# Shaping a nanobody against a cyanobacterial DUF2642 protein

The target is a DUF2642 domain-containing protein from Cyanobacteriota, or possibly one domain of it: MSAAQESARHPQLLDRLRHELGPEAQLVSVRQADSQRLRGVAVCAGRILSFVLEAEQNRLRTQPLFEVLEHRRLR

The starting nanobody, numbered sequentially rather than by an antibody scheme, is: QVQLVESGGGLVQAGGSLRLSCAASGSIGRILGVGWYRQAPGKQRELVATITIDGDTGYADSVKGRFTISRDNAKNTVYLQMNSLKPEDTAVYYCRHFTLYGRKVLAYWGQGTQVTVSS

Structure prediction before any mutation:
Amino acid sequence: MSAAQESARHPQLLDRLRHELGPEAQLVSVRQADSQRLRGVAVCAGRILSFVLEAEQNRLRTQPLFEVLEHRRLR
Amino acid sequence: QVQLVESGGGLVQAGGSLRLSCAASGSIGRILGVGWYRQAPGKQRELVATITIDGDTGYADSVKGRFTISRDNAKNTVYLQMNSLKPEDTAVYYCRHFTLYGRKVLAYWGQGTQVTVSS
């Protein structure tokens, strides 16, 4: 399943991630970790983040895979 | 599943240059990002440069303008060009890959390469 297919399967999650991280956020991977949690990877504006969505609490937690540095996007 | 091999370290005079390489081999998944870290004796390991799957780069203030991270996707190799080296750049340099296997992120470290900058 491609990243585009992942994003299309999870429109509410994508909207939530874009609200939290910015409009450039994209889903790279999503999986059901258990009955209460979705996990995955998102990218946004040069950041790569793991995330956990806890469905019952509607709580989204993100963690950058790298320490945040000043980024310059290459075109 | 992935083996990372750093190379290019050594002894160099202050003001000199070195290019480090981090070659990935084995069952390489989708590389999300690569970082170069360094650890000097008695100090904590610190991130100095990153390159992400989208090609964005980031640098610690201490190396900005002197170090350049780059990638050769055909060789699965990431480079750190280090110019205008200073004695305070002396450290073991490590590369770290984050890869996506299916839907899981895995992290890998290289074994490190020593850089020594003499005055």

All structures and binding outcomes here are a computer model's predictions, not measurements.

## CDR2 and its neighbours

The first mutant carries V34I and D56T, and by the model it is about as likely to bind as the starting nanobody. Either side chain at CDR1 position 34 only grazes target F66. In CDR2, D56 hydrogen-bonds to the backbone of target G46; threonine gives up that bond but lies against target A45, G46, H71 and R72. Binder R30 also reaches target S2, and binder T57 bonds to the backbone of target R72. The added contacts bring no clear advantage, so the parent sequence, the best design so far, is unchanged.

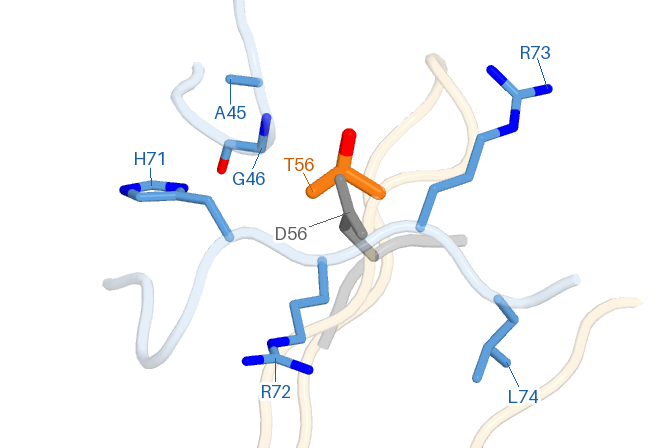
D56T near target G46, H71 and R72, with the old side chain gray, the new one orange and target residues blue. The close-ups each come from a single predicted structure, whose polar contacts are dashed; only those that persist from model to model count as bonds in the text.

Combining G33V with R103E makes binding less likely in the model. The parent's G33 sits at the margin of target I48 and F66. Its R103, in CDR3, forms a salt bridge with target E6, bonds to the backbone of V30 and rests on R31, despite the positive R9 nearby. Glutamate would plausibly repel E6, but the mutant has no reliable pose and either mutation could be responsible.

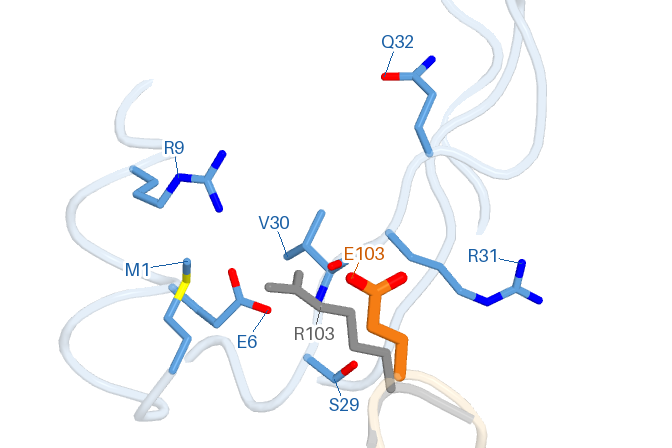
R103E overlaid on the parent's pose, near target E6, R9, V30 and R31.

## Around target F66 and I48

The T50A and L100V mutant is also predicted to be less likely to bind. Binder T50 normally presses on target F66, as do framework residues Y37 and L47, while binder L100 skims target V28, S29 and V41. Both mutations shorten a side chain and may leave gaps, though the model cannot place this mutant with confidence.

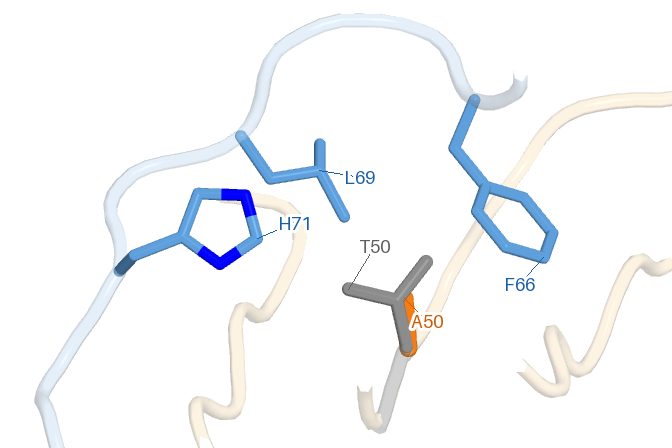
T50A superimposed on the parent's pose, beside target F66, L69 and H71.

With R30H and F98L, the modelled chance of binding falls. Binder R30 has only a glancing contact with target A3 and V28, whereas F98 sits against target L65 and F66. Losing an aromatic ring at this hydrophobic patch is the more obvious suspect, but the mutations are not separated and the new pose is uncertain.

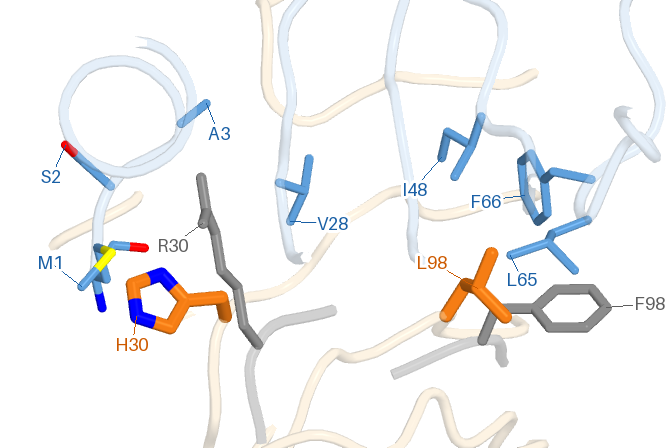
F98L and R30H, with target A3, V28, L65 and F66.

G35T together with T52S gives a mutant the model considers less likely to bind. In the parent sequence, G35 lies just within reach of target F66, and T52 leans on target I48. Threonine may crowd the first site, while serine removes a methyl group from the second. No dependable structure settles the matter.

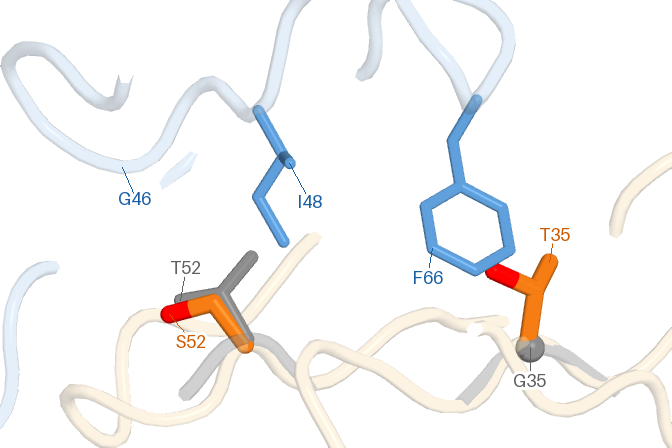
T52S and G35T laid onto the parent's pose, near target G46, I48 and F66.

T52L alone lowers the predicted likelihood of binding. Leucine might seem a natural partner for target I48, yet the mutant has no well-defined pose. The site may suit the compact, branched shape of threonine, or its hydroxyl, better than a longer hydrocarbon chain.

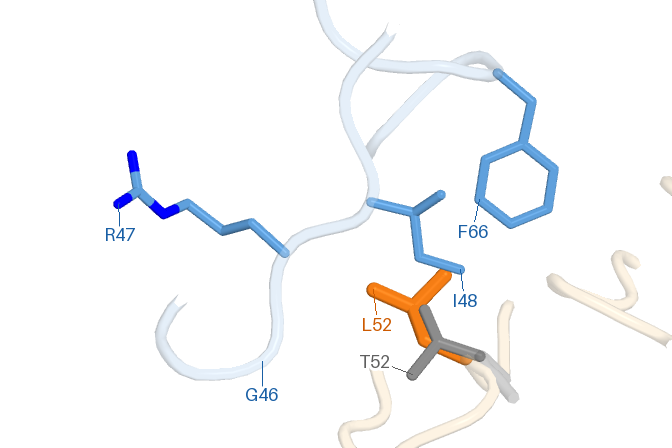
T52L beside target G46, R47, I48 and F66.

## The CDR3 loop

By the model, L100I is less likely to bind than the parent sequence. The leucine only brushes target V28, S29 and V41, and the mutant cannot be placed reliably, so the contacts do not explain the loss. Branching closer to the backbone may alter the shape of the loop.

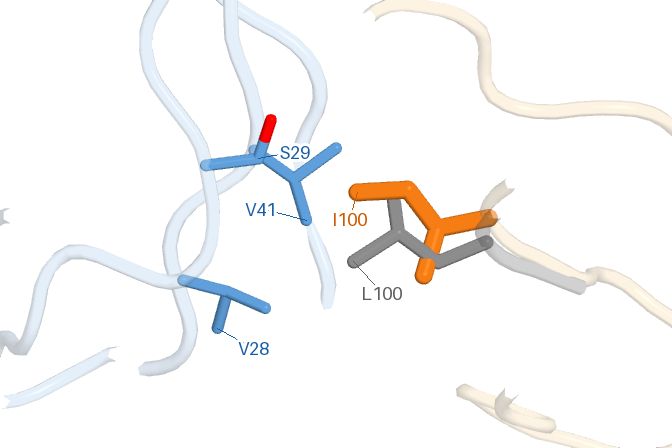
L100I overlaid on the parent's pose, with target V28, S29 and V41.

Pairing G35N with R103M reduces the computed chance of binding. Methionine is long like arginine, but cannot reproduce its salt bridge to target E6 or donate a side-chain hydrogen bond to the backbone of V30. Asparagine adds bulk near target F66. Either could matter, and the pose is unresolved.

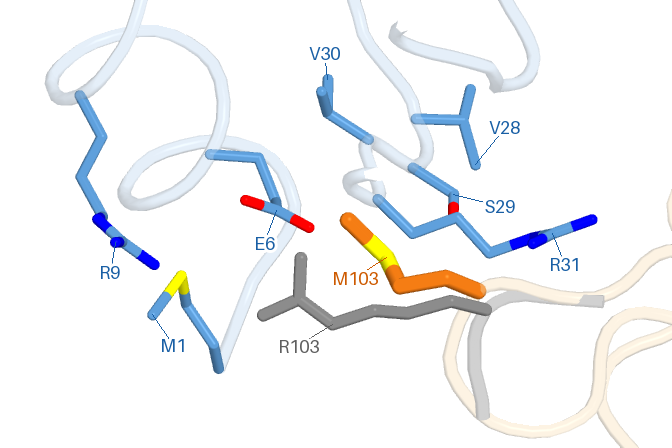
R103M set onto the parent's pose, among target E6, R9, V30 and R31.

F98Y makes the nanobody more likely to bind, by the model. The ring still lies against target L65 and F66, and the added hydroxyl hydrogen-bonds to the backbone of L65. This single mutation probably helps because it adds a polar contact without giving up packing: even a hydrophobic patch offers backbone groups to bond with. Y98 joins the parent sequence.

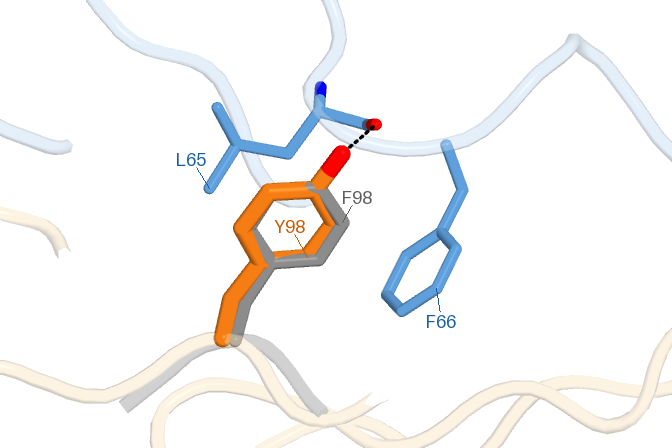
F98Y next to target L65 and F66.

## Target V43 and the C-terminal segment

D54T leaves the predicted likelihood of binding essentially level. Threonine settles against target V43, which aspartate hardly reaches, and binder T52 gains contact with target G46. Meanwhile binder D56 loses its bond to the G46 backbone. Gains and losses may cancel, and the mutation is not kept.

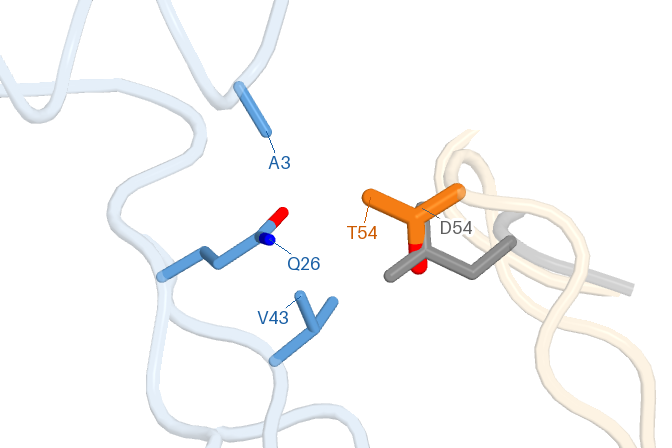
D54T with target A3, Q26 and V43.

The model rates the L32F and Y59W mutant far less likely to bind. In the parent sequence, CDR1 residue L32 nestles against target V41 and I48, while Y59 makes only faint contact with target L69 and E70. Both replacements are larger, and without a trustworthy pose, crowding at either site is possible.

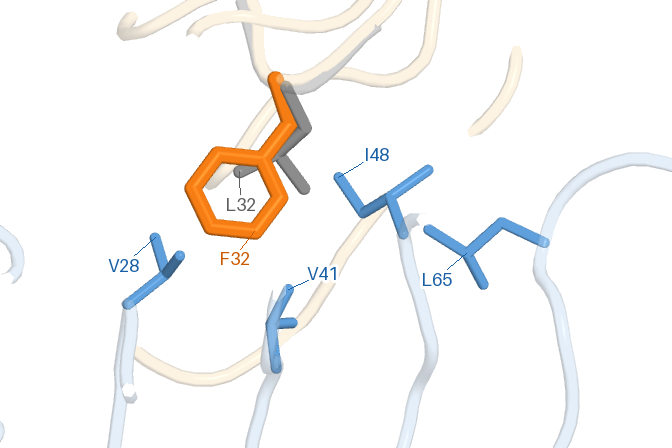
L32F superimposed on the parent's pose, near target V28, V41, I48 and L65.

When I53F accompanies Y59W, the mutant is predicted to be more likely to bind. Binder I53 scarcely meets target V43, but phenylalanine covers the hydrophobic group of V28, V43 and I48. Tryptophan lies along target H71, R72 and R73. Backbone-to-backbone hydrogen bonds form between binder W59 and target H71, and between binder T57 and target R73, much as in paired strands.

Both mutations enter the parent sequence, and neither can take the credit alone. Since W59 is tolerated here, L32F becomes the likelier cause of the previous loss.

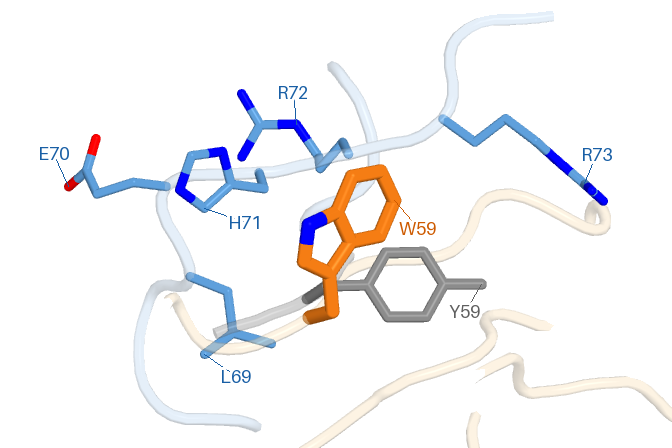
Y59W alongside target L69, E70, H71, R72 and R73.

## CDR1 and the aromatic contacts

L32I sharply lowers the modelled likelihood of binding. Leucine contacts target V41 and I48, whereas the isoleucine mutant has no convincing pose. The two side chains are equal in size and both hydrophobic, so the result suggests that this site is sensitive to shape.

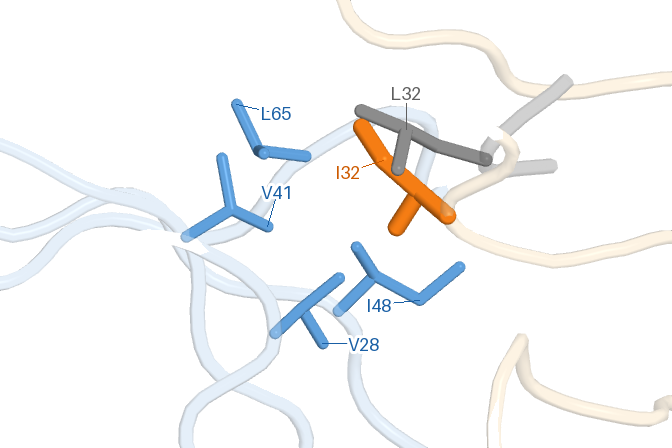
L32I among target V28, V41, I48 and L65.

L32F with the reversion Y98F is far less likely to bind, according to the model. The reversion removes the hydroxyl that bonds to target L65, and a rigid ring replaces the leucine beside target V41 and I48. The pose is uncertain and both mutations may contribute, but L32F has now fared badly in two settings.

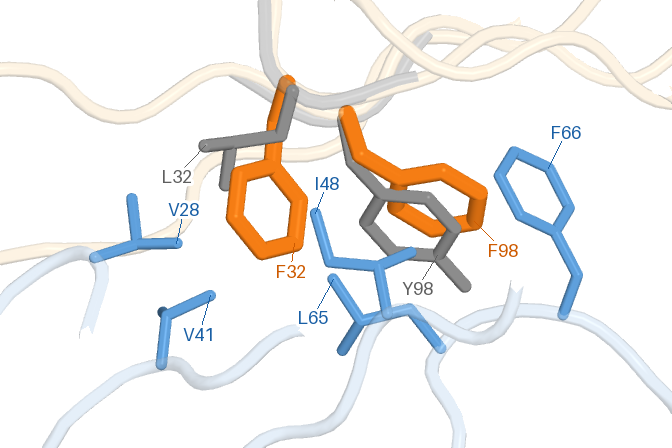
L32F and Y98F laid onto the parent's pose, with target V41, I48, L65 and F66.

The double reversion W59Y and Y98F causes a large drop in the predicted chance of binding. F98 still rests on target L65 and F66, but without the hydrogen bond. Y59 merely grazes target L69, giving up the packing along H71 to R73 and the backbone bond to H71. Binder T57 loses its bond to target R73, and binder K64 its contact with target H71. Since tyrosine has the same backbone atoms, the tryptophan ring presumably helps hold the two chains in register. F53 remains, but does not preserve this arrangement alone.

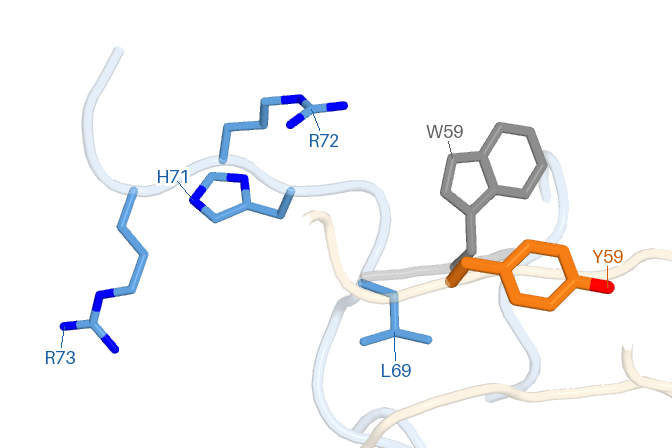
W59Y beside target L69, H71, R72 and R73.

L32K is much less likely to bind in the model. The mutant cannot be positioned with confidence, but in the parent's arrangement lysine would bring a charge against target V41 and I48. These hydrocarbon side chains could offer little in return for the water it would have to shed.

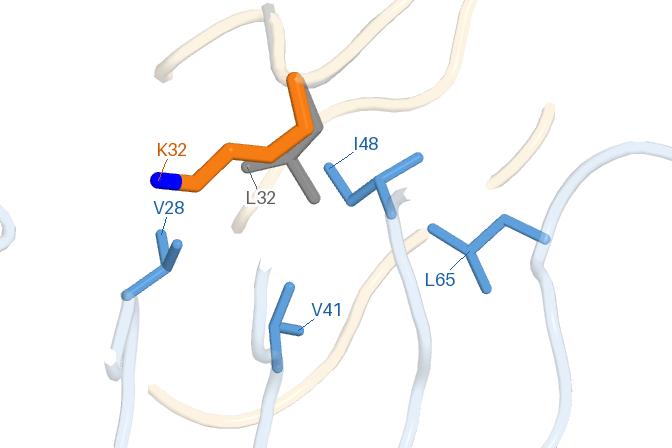
L32K overlaid on the parent's pose, near target V28, V41, I48 and L65.

## Around target R75 and V41

D54T combined with T99D is far more likely to bind, by the model. Where D54 only skirts target V43 and R75, T54 hydrogen-bonds to R75 through its own backbone. Binder D56 switches its hydrogen bond from the backbone of target G46 to that of R75. In CDR3, the backbone of R103 gains a bond to target S29, and V105 meets target V41.

Position 99 has no steady target contact before or after, so any effect is probably indirect, perhaps through loop shape. D54T made little difference earlier, but that parent lacked F53 and W59, so the gain cannot be assigned to T99D alone. Both mutations are carried forward.

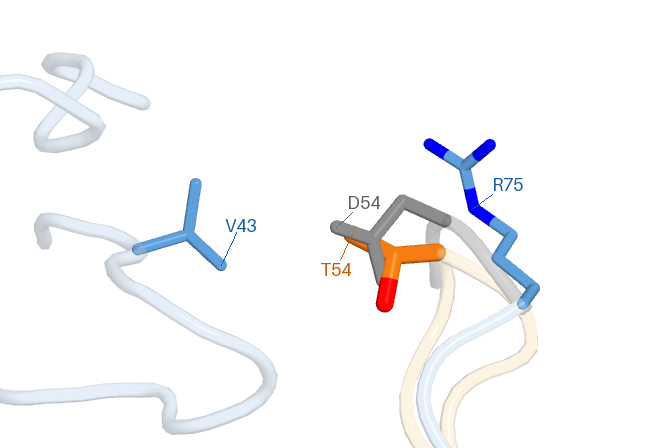
D54T with target V43 and R75.

On this parent sequence, L32I again makes predicted binding much less likely. Leucine here contacts target V41, while isoleucine contacts I48 instead. Binder F53 loses its hold on target I48, and binder D56 loses both its contact with target L74 and its bond to R75. A small change of shape in CDR1 appears to unsettle CDR2.

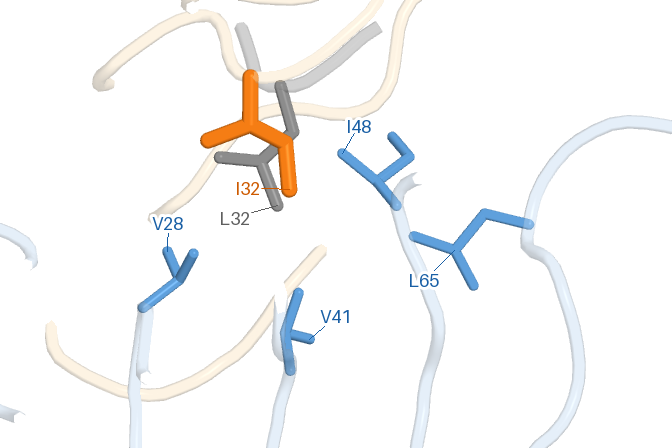
L32I beside target V28, V41, I48 and L65.

L32I plus L106T is likewise far less likely to bind in the model. Binder residue 32 again trades target V41 for I48, and position 106 makes no lasting contact with either side chain. L32I alone is enough for a large loss, and L106T does not rescue it.

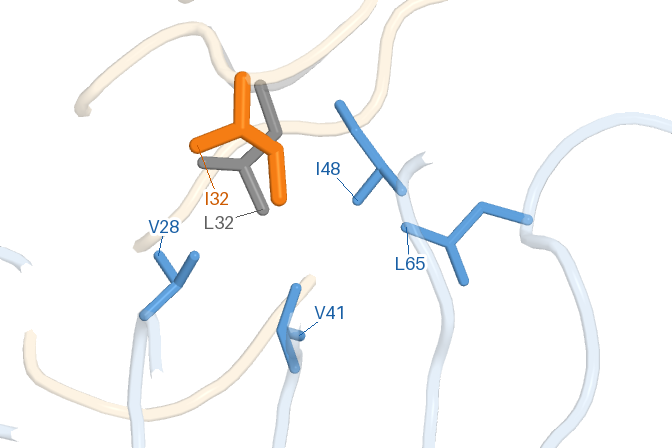
L32I with target V28, V41, I48 and L65.

## The interface as a whole

The best design carries I53F, D54T, Y59W, F98Y and T99D. It has a confidently predicted interface and is, by the model, far more likely to bind than the starting nanobody.

Its sequence is: QVQLVESGGGLVQAGGSLRLSCAASGSIGRILGVGWYRQAPGKQRELVATITFTGDTGWADSVKGRFTISRDNAKNTVYLQMNSLKPEDTAVYYCRHYDLYGRKVLAYWGQGTQVTVSS

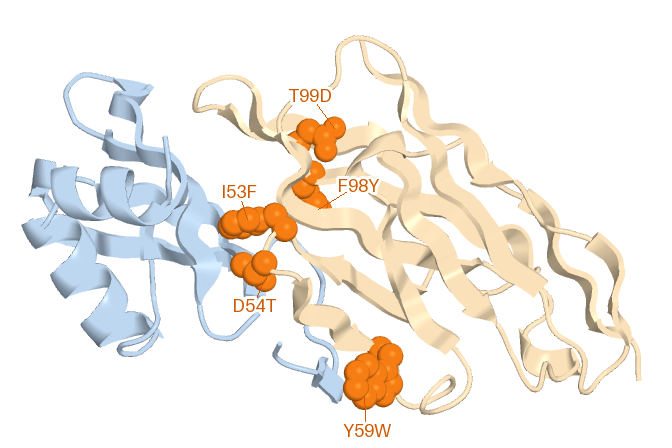
The final complex, with the target pale blue, the binder pale orange and side chains that differ from the start as orange spheres.

The predictions favor closely fitted hydrophobic contacts supported by hydrogen bonds to the target's backbone. On the binder, that means leucine at 32 against target V41, threonine at 52 against I48, and tyrosine at 98 to cover L65 and F66 while bonding to L65. Binder Y37, L47 and T50 complete the surface around F66.

Two pairs are favored as pairs. Binder F53 and W59 supply aromatic rings for the target's V28, V43 and I48 patch and its H71 to R73 segment. Binder T54 and D99 come with new bonds to target R75 and closer CDR3 contact. Arginine at 103 appears to suit target E6, although it is only ever replaced alongside another mutation.

The predictions argue most strongly against isoleucine, lysine or, on paired evidence, phenylalanine at binder position 32. They also disfavor leucine at 52 and isoleucine at 100 and, less certainly, shrinking T50 or enlarging G33 and G35. Against this target, one hydrophobic side chain should not be expected to stand in for another.